Student: The target is an adhesin biosynthesis transcription regulatory family protein from Escherichia coli: MVYNEIKTLPWDYYDRAGSMSHEHFMFLISLSAINSKKVIHALEGYFVHGLSRKEICMQYDISQGYLSISLRKIKKVNHAISNLVHFYIKASCKDVDNLT

The starting antibody Fv, numbered sequentially along each chain, is: VH: DVQLQESGPSLVKPSQTLSLTCSVTGDSVTNTAWSWIRKFPGNRLEYMGYVKSNGNAVYNPSLKSRISITRDTSKNQYYLDLNSVTTEDTATYYCANGVLVYWGQGTLVTVSA VL: DIVLTQSPATLSVTPGNSVSLSCRASQSIDDALHWYQQKSHESPRLLIKAASTRESGIPSRFSGSGSGTDFTLSINSVETEDFGMYFCQQFETQIYTFGGGTKLEIK

Predicted starting complex, target first:
Amino acid sequence: MVYNEIKTLPWDYYDRAGSMSHEHFMFLISLSAINSKKVIHALEGYFVHGLSRKEICMQYDISQGYLSISLRKIKKVNHAISNLVHFYIKASCKDVDNLT
Amino acid sequence: DVQLQESGPSLVKPSQTLSLTCSVTGDSVTNTAWSWIRKFPGNRLEYMGYVKSNGNAVYNPSLKSRISITRDTSKNQYYLDLNSVTTEDTATYYCANGVLVYWGQGTLVTVSA
Amino acid sequence: DIVLTQSPATLSVTPGNSVSLSCRASQSIDDALHWYQQKSHESPRLLIKAASTRESGIPSRFSGSGSGTDFTLSINSVETEDFGMYFCQQFETQIYTFGGGTKLEIK
């Protein structure tokens, strides 16, 4: 085998609990309109620490509905960035030029 | 209700590996993060680390070269391995959920020659 | 690490009187602090979450206050079942830390 196989992640991999590094999460926060430290810590509990939604609502005193809205905001930012990656990554093969 | 139960040896010799099991009922080990905590003689508590819902672990830096936290999703268990123990590792070891609401009963592990 | 300093180390009280237990954080942790009770031969029990919110099933004589660096657990009219150890725990950082504890004992 000549190539190192590149394993692609599922499209919803980073939607899952505990999926992100702290650095990845904080970049997404910086691109969002979320400014509440309490909400940011709740979202970090989900995306970085892999806590359940029930445990997050208990620890940070946040409703399930508000948590769902907040999670969706970060998922949307991440998906938007994921969809833009091909505009910024240039490879030295012919197939890349068809994306522009 | 979530219940946790620690199991493992109560006596470990210095330089050996301390290995404990936490059996979880009432929830899945894949549903949240799961913690290990210990209480030293003299009532000092130390958070040792946790395994995330995705199976990756995070460790207290004070232990990082010696500690491993893993899980077995088919048995609904997670594990603590602490290498190269000394008498200073004598403590009561607790397993707990990610936000420390549900705790096991604790197991005393004595490290002695 | 965030260091939590509890005082006093031991508090002697006659049942029926009220007490306050102190926890000080080495840096601001806003309200990211839990209070636990641990009686002899038992595991810790969550009393107060996020500095001031009483956990379900905890008697109303327990209350928490404070934010930032200074936190207080108050017990109004101490009962005999309240004697034991009390710990604060911060959840501001990824690796939690605990205070050294306050022993509440009968005077």
């Amino acid at each position: 085998m000549v190539y190192n196989e590149i394993k692609t992640l599922p499209w919803d991999y980073y939607d899952r609990a505990g999926s992100m590094s702290h650095e990845h999460f904080m970049f997404l926060i910086s691109l969002s309109a979320i400014n509440s430290k309490k909400v940011i810590h709740a979202l970090e509990g989900y995306f970085v620490h892999g806590l359940s939604r029930k445990e997050i609502c208990m620890q940070y005193d946040i409703s399930q509905g508000y948590l769902s809205i907040s999670l969706r905001k970060i998922k949307k930012v991440n998906h938007a960035i994921s969809n833009l990656v091909h505009f910024y990554i240039k490879a030295s093969c012919k197939d890349v030029d068809n994306l522009t | 209700d979530v219940q946790l139960q620690e199991s493992g040896p109560s006596l470990v010799k210095p330089s050996q590996t301390l290995s404990l099991t936490c059996s979880v009922t009432g929830d899945s080990v894949t549903n949240t993060a799961w913690s290990w905590i210990r209480k030293f003689p003299g009532n000092r508590l130390e958070y040792m680390g946790y395994v995330k819902s995705n199976g990756n672990a995070v460790y207290n830096p004070s232990l990082k070269s010696r500690i491993s936290i893993t899980r077995d999703t088919s048995k609904n268990q997670y594990y603590l391995d602490l290498n190269s123990v000394t008498t200073e590792d004598t403590a009561t070891y607790y397993c707990a959920n990610g936000v420390l609401v549900y705790w096991g009963q604790g197991t005393l592990v004595t490290v002695s020659a | 690490d965030i260091v939590l300093t509890q005082s006093p180390a031991t508090l002697s009280v006659t049942p029926g009187n009220s007490v306050s237990l102190s926890c000080r954080a080495s840096q601001s942790i806003d309200d990211a602090l839990h209070w636990y009770q641990q009686k002899s031969h038992e595991s810790p029990r969550l009393l107060i979450k996020a500095a001031s919110t009483r956990e379900s099933g905890i008697p109303s004589r327990f209350s928490g206050s404070g934010s930032g660096t200074d936190f207080t657990l108050s017990i109004n009219s101490v009962e005999t079942e309240d004697f034991g150890m009390y710990f604060c725990q911060q959840f501001e950082t990824q690796i939690y830390t605990f205070g050294g504890g306050t022993k509440l004992e009968i005077k």

Tutor: All structures and binding effects here are model predictions, and experiments might show otherwise.

Student: What happens with HC p.Lys52His, LC p.Thr53Arg and LC p.Phe91Met?

Tutor: Taking unprefixed residues as the target's, HC Lys52 lies against Gly18, Val48 and His49, LC Thr53 grazes Asp61, and LC Phe91 rests on Gln59 and Tyr60. The mutant is predicted to bind far worse. No reliable pose emerges, leaving the cause unclear.

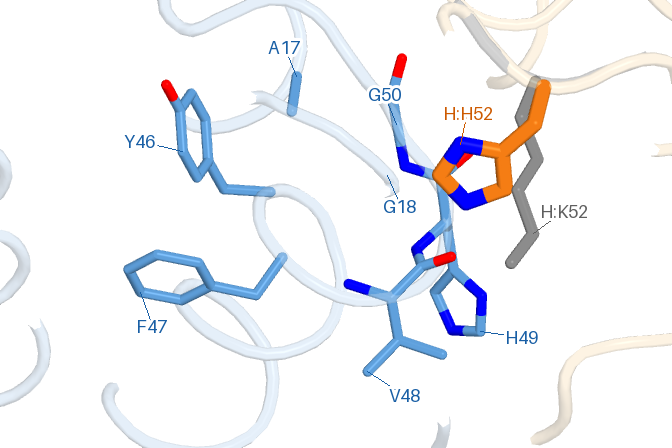
HC p.Lys52His overlaid on the earlier pose near Val48 and His49, with old side chains gray, new ones orange and target residues blue. Throughout, dashed lines are the polar contacts of just the one model drawn; the text counts only contacts that most of the models share.

Student: And HC p.Thr32Tyr, LC p.Ala32Leu and LC p.Glu92Tyr?

Tutor: HC Thr32 hydrogen-bonds to Ser52 and Glu55, LC Ala32 has no steady partner, and LC Glu92 pairs with Lys37 and touches His41. Predicted binding is much stronger, making this the running best. HC Tyr32 lies against Lys54 and Glu55, both new LC residues meet His41, and HC Asp27 gains a salt bridge to Lys54. Larger side chains probably bury more surface, though the credit cannot be divided.

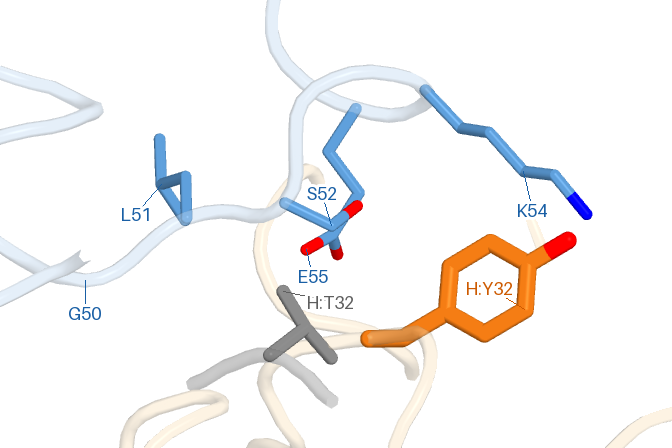
HC p.Thr32Tyr beside Lys54 and Glu55.

Student: What about HC p.Tyr32Arg with HC p.Ser53Tyr?

Tutor: HC Tyr32 covers Lys54 and Glu55, while HC Ser53 hydrogen-bonds to Gly50's backbone. This ranks far lower, without a dependable pose. Arginine might repel Lys54, or tyrosine crowd the Gly50 loop.

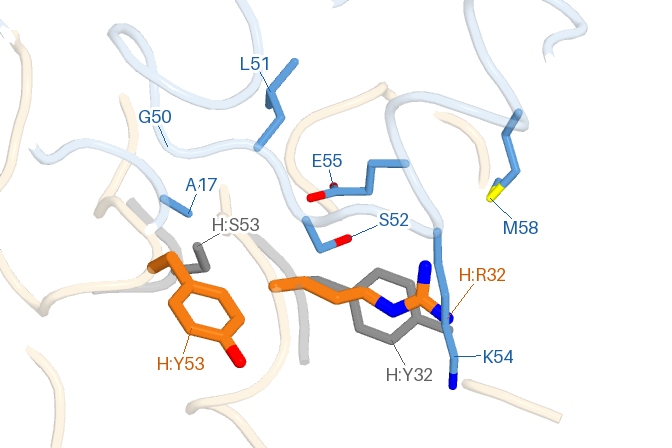
HC p.Ser53Tyr and p.Tyr32Arg overlaid on the earlier pose near Gly50 and Lys54.

Student: How do HC p.Gly98Lys, LC p.Thr53Asn and LC p.Tyr92Asp fare?

Tutor: HC Gly98's backbone bonds to Glu55, LC Thr53 skims Asp61, and LC Tyr92 leans on His41. The predicted effect is strongly negative. LC Asp92 engages Lys37 and His41, but HC Lys98 contacts Leu51 and loses the Glu55 bond. That spot may lack room for a side chain.

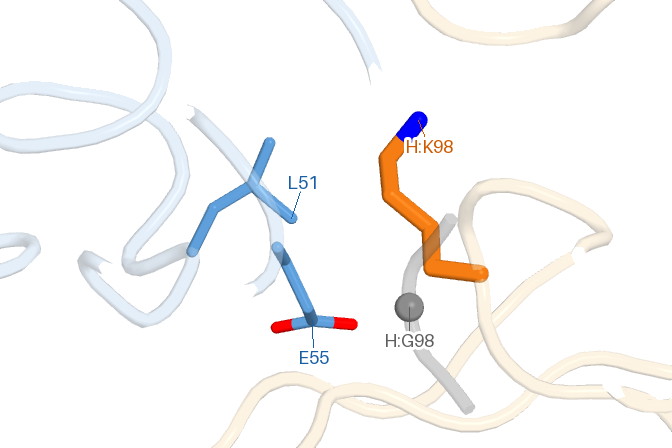
HC p.Gly98Lys near Leu51 and Glu55.

Student: Consider HC p.Asp27Tyr, p.Ala33Arg and p.Lys52Phe.

Tutor: HC Asp27 pairs with Lys54, HC Ala33 touches Leu51 and bonds to Glu55, and HC Lys52 bonds to Val48's backbone. Predicted binding is much weaker, and placement is uncertain. Lost polar contacts or added bulk could be responsible.

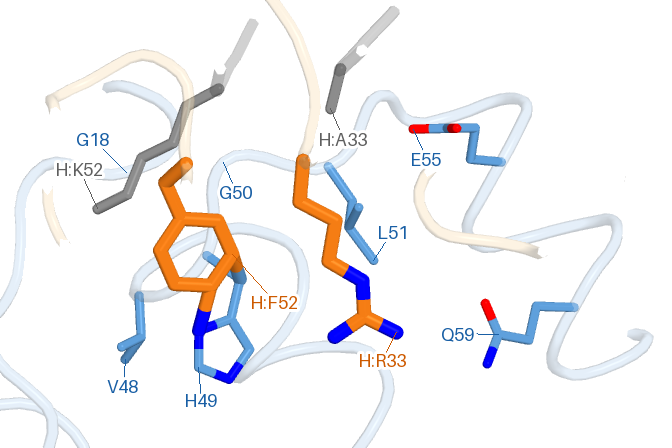
HC p.Lys52Phe and p.Ala33Arg near Val48, Leu51 and Glu55.

Student: What of HC p.Lys52Ser and p.Ser53Leu?

Tutor: The lysine reaches Val48, His49 and Gly50, and the serine bonds to Gly50. This mutant ranks higher and becomes the running best. HC Ser52 touches only Gly50, while HC Leu53 keeps the backbone bond and nestles against Ala17 and target Ser52. That nonpolar contact may outweigh the losses, which include the Lys54 salt bridge.

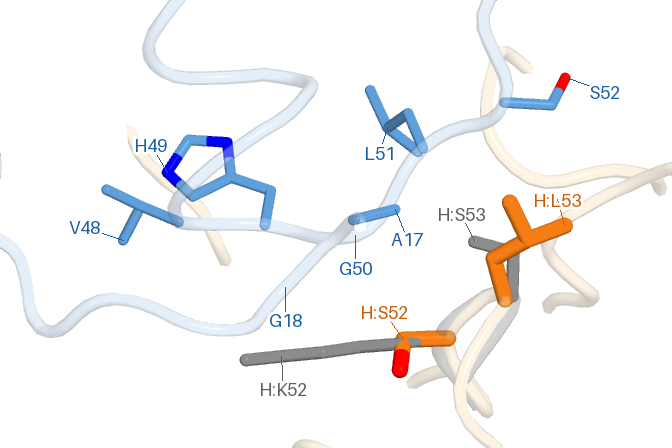
HC p.Ser53Leu and p.Lys52Ser near Ala17, Gly50 and target Ser52.

Student: And HC p.Tyr32Val, p.Ala33Leu and p.Ser52Arg?

Tutor: HC Tyr32 now hydrogen-bonds to Lys54, HC Ala33 meets Leu51 and Glu55, and HC Ser52 touches Gly50. The mutant is predicted to bind much worse. Valine misses Lys54, leucine loses the backbone bond to Glu55, and arginine only brushes the target. The new shapes seem to spoil a close fit.

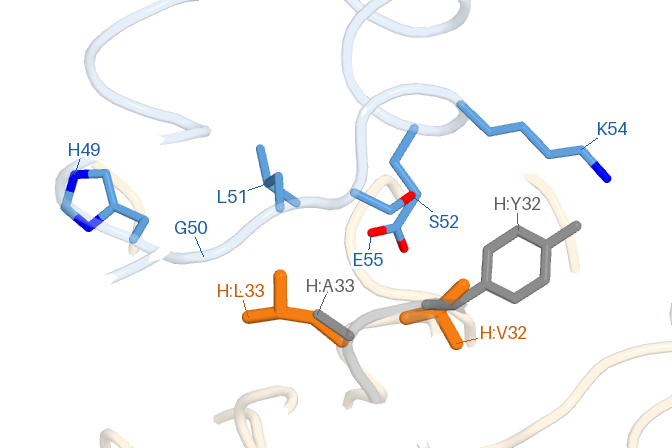
HC p.Ala33Leu and p.Tyr32Val near Leu51, Lys54 and Glu55.

Student: What do HC p.Leu53Ile and p.Gly98Ile do?

Tutor: The leucine contacts Ala17, Gly50 and target Ser52; the glycine bonds to Glu55. Their predicted effect is heavily negative. HC Ile53 preserves its contacts, whereas HC Ile98 loses the bond and sits against Leu51, which HC Val99 stops touching. Crowding at 98 is the likelier cause.

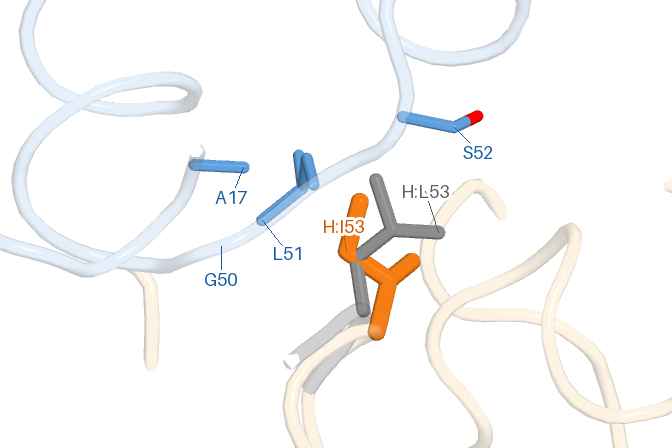
HC p.Leu53Ile beside Ala17 and target Ser52.

Student: How about HC p.Gly98Arg, HC p.Val99His and LC p.Asp30Glu?

Tutor: HC Gly98 bonds to Glu55, HC Val99 fits against Leu51, Glu55 and Gln59, and LC Asp30 engages Lys37 and His41. The combination ranks much lower. No convincing pose forms, perhaps because the HC loop is overfilled.

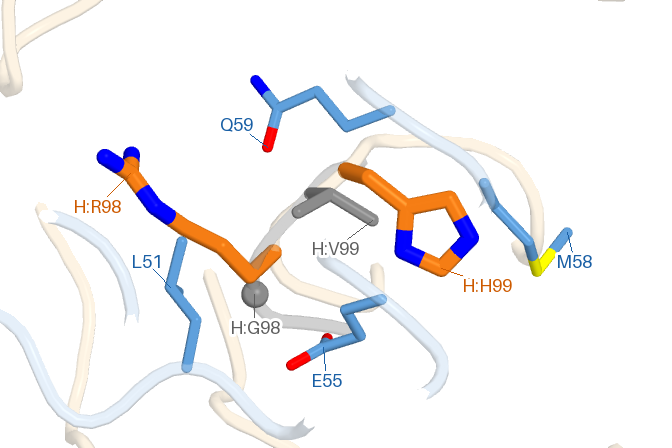
HC p.Val99His and p.Gly98Arg near Leu51, Glu55 and Gln59.

Student: Take HC p.Tyr32Arg, HC p.Tyr102Arg and LC p.Tyr96Val.

Tutor: These tyrosines respectively cover Lys54 and Glu55, touch Met58, and graze Leu51 and Gln59. Predicted binding is far weaker. HC Arg32 puts positive charge beside Lys54, and the other replacements make no steady contact. Repulsion and lost packing probably both contribute.

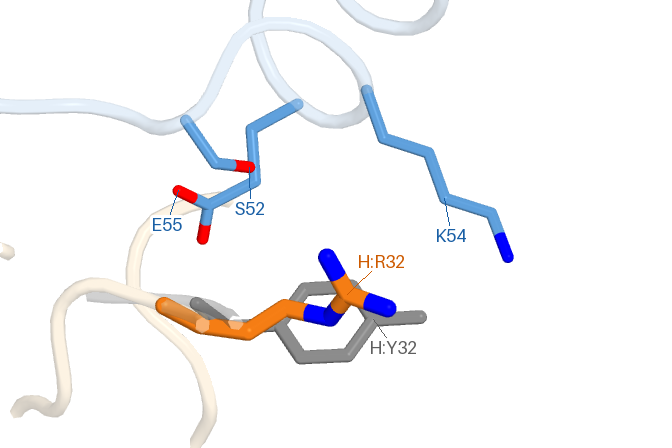
HC p.Tyr32Arg beside Lys54 and Glu55.

Student: And HC p.Ser52Lys, HC p.Asn56Asp and LC p.Asp31Ala?

Tutor: Only the serine has a steady partner, Gly50. This mutant is predicted to bind better and becomes the running best. The restored lysine bonds to the backbones of Gly18 and Val48, and HC Asp27 regains Lys54. Lysine's reach plausibly helps, although the other mutations, still without contacts, could act indirectly.

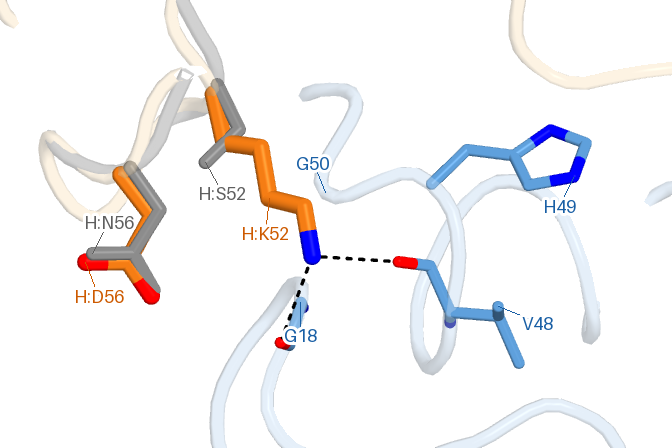
HC p.Ser52Lys and p.Asn56Asp with Gly18, Val48 and His49.

Student: What follows from HC p.Tyr102Phe, LC p.Asp30Asn and LC p.Lys49Arg?

Tutor: HC Tyr102 touches Met58, LC Asp30 engages Lys37 and His41, and LC Lys49 bonds to Met58's backbone. Predicted binding is about unchanged, so the running best stays. The Met58 and His41 contacts survive. A new salt bridge from LC Arg49 to Asp61 may offset those lost at Lys37 and Lys54.

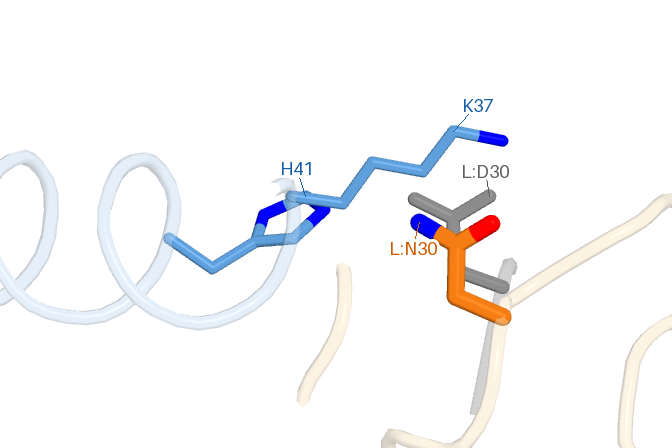
LC p.Asp30Asn near Lys37 and His41.

Student: What about HC p.Tyr32Gln, HC p.Ala33Tyr and LC p.Tyr92Gln?

Tutor: HC Tyr32 covers Lys54 and Glu55, HC Ala33 adjoins Leu51, and LC Tyr92 meets His41. The mutant ranks far lower and has no trustworthy pose. Losing those rings, or forcing one beside Leu51, could explain it.

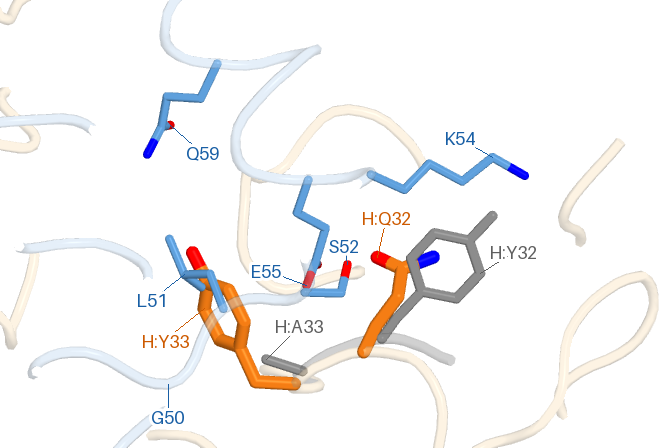
HC p.Ala33Tyr and p.Tyr32Gln overlaid on the earlier pose near Leu51 and Lys54.

Student: And HC p.Tyr50Trp with LC p.Asp30Trp?

Tutor: The tyrosine rests on His49 and bonds to its backbone; the aspartate engages Lys37 and His41. The predicted effect is sharply negative. HC Trp50 keeps its contacts, while LC Trp30 trades polar bonds for packing on Lys37, Lys38 and His41, and LC His34 loses Gln59. Since asparagine at LC 30 seemed tolerable, bulk may matter more than charge.

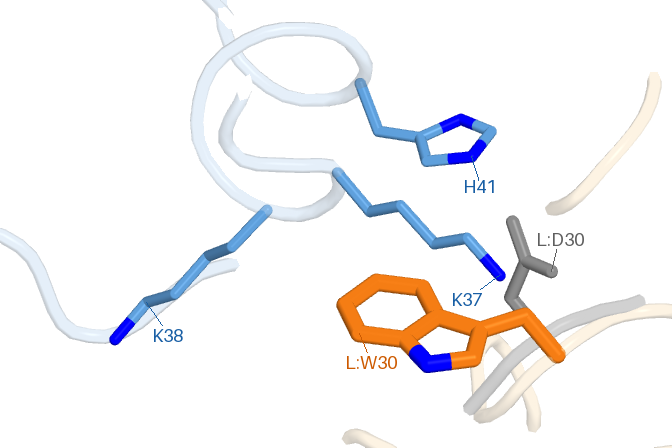
LC p.Asp30Trp near Lys37, Lys38 and His41.

Student: How do HC p.Tyr50Trp, LC p.Lys49Glu and LC p.Gln94Thr compare?

Tutor: HC Tyr50 and LC Gln94 both touch His49, the latter also bonding to Val48, and LC Lys49 bonds to Met58. This is predicted to bind far worse, with no settled pose. Glutamate might repel Asp61, and threonine may be too short.

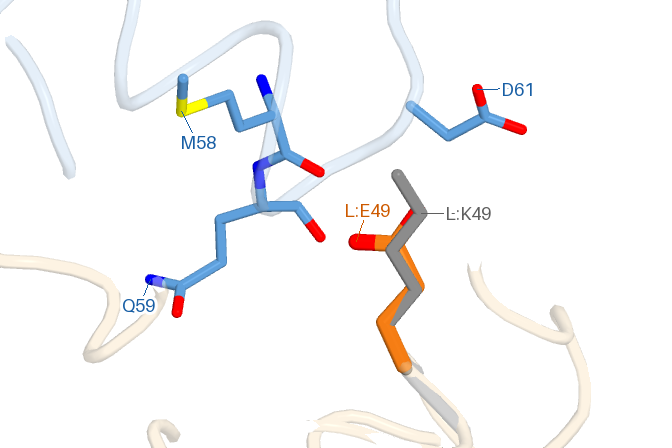
LC p.Lys49Glu overlaid on the earlier pose near Met58 and Asp61.

Student: What happens with LC p.Leu32Phe and p.Lys49Leu?

Tutor: The leucine sits against His41 and Tyr60, and the lysine bonds to Met58's backbone. Predicted binding is much weaker. The pose shifts, and neither replacement holds a contact. Phenylalanine may fit poorly, and leucine's side chain cannot donate a hydrogen bond.

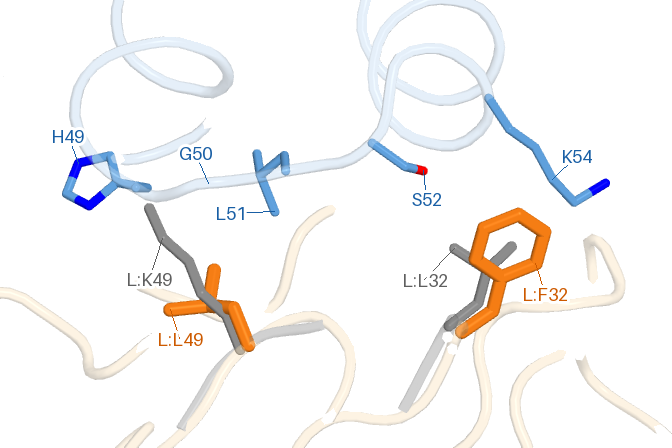
LC p.Leu32Phe and p.Lys49Leu, with the old binder overlaid on the new pose and target residues His49 to Ser52 and Lys54 drawn.

Student: Which design ranks highest overall?

Tutor: The one carrying HC p.Thr32Tyr, p.Ser53Leu and p.Asn56Asp, plus LC p.Asp31Ala, p.Ala32Leu and p.Glu92Tyr. It is predicted to bind far better than the start: VH: DVQLQESGPSLVKPSQTLSLTCSVTGDSVTNYAWSWIRKFPGNRLEYMGYVKLNGDAVYNPSLKSRISITRDTSKNQYYLDLNSVTTEDTATYYCANGVLVYWGQGTLVTVSA VL: DIVLTQSPATLSVTPGNSVSLSCRASQSIDALLHWYQQKSHESPRLLIKAASTRESGIPSRFSGSGSGTDFTLSINSVETEDFGMYFCQQFYTQIYTFGGGTKLEIK

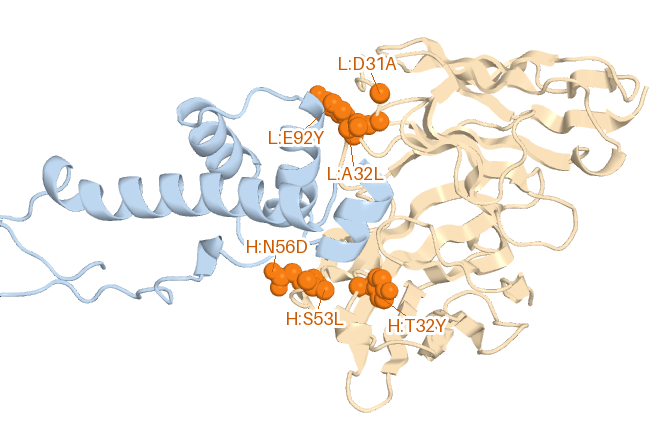
The final complex, with the target pale blue, the binder pale orange and side chains differing from the start as orange spheres.

Student: So what does this target want?

Tutor: The predictions favor tyrosine at HC 32 over Lys54 and Glu55, with HC Asp27 nearby. Around the Gly50 loop, they favor leucine at HC 53, a slender lysine at HC 52 reaching backbone oxygens, and HC Tyr50 and LC Gln94 against His49. Beside Leu51 and Glu55, they favor keeping HC Ala33, Gly98 and Val99 small.

His41 suits nonpolar packing from LC Leu32 and Tyr92, plus a small polar residue at LC 30. LC Phe91 covers Gln59 and Tyr60, and lysine or arginine at LC 49 bonds to Met58's backbone.

The predictions disfavor bulk at HC 33, HC 98 and LC 30, rings at HC 52, and positive charge beside Lys54. Because the mutations always come in groups, each single-position preference remains an inference.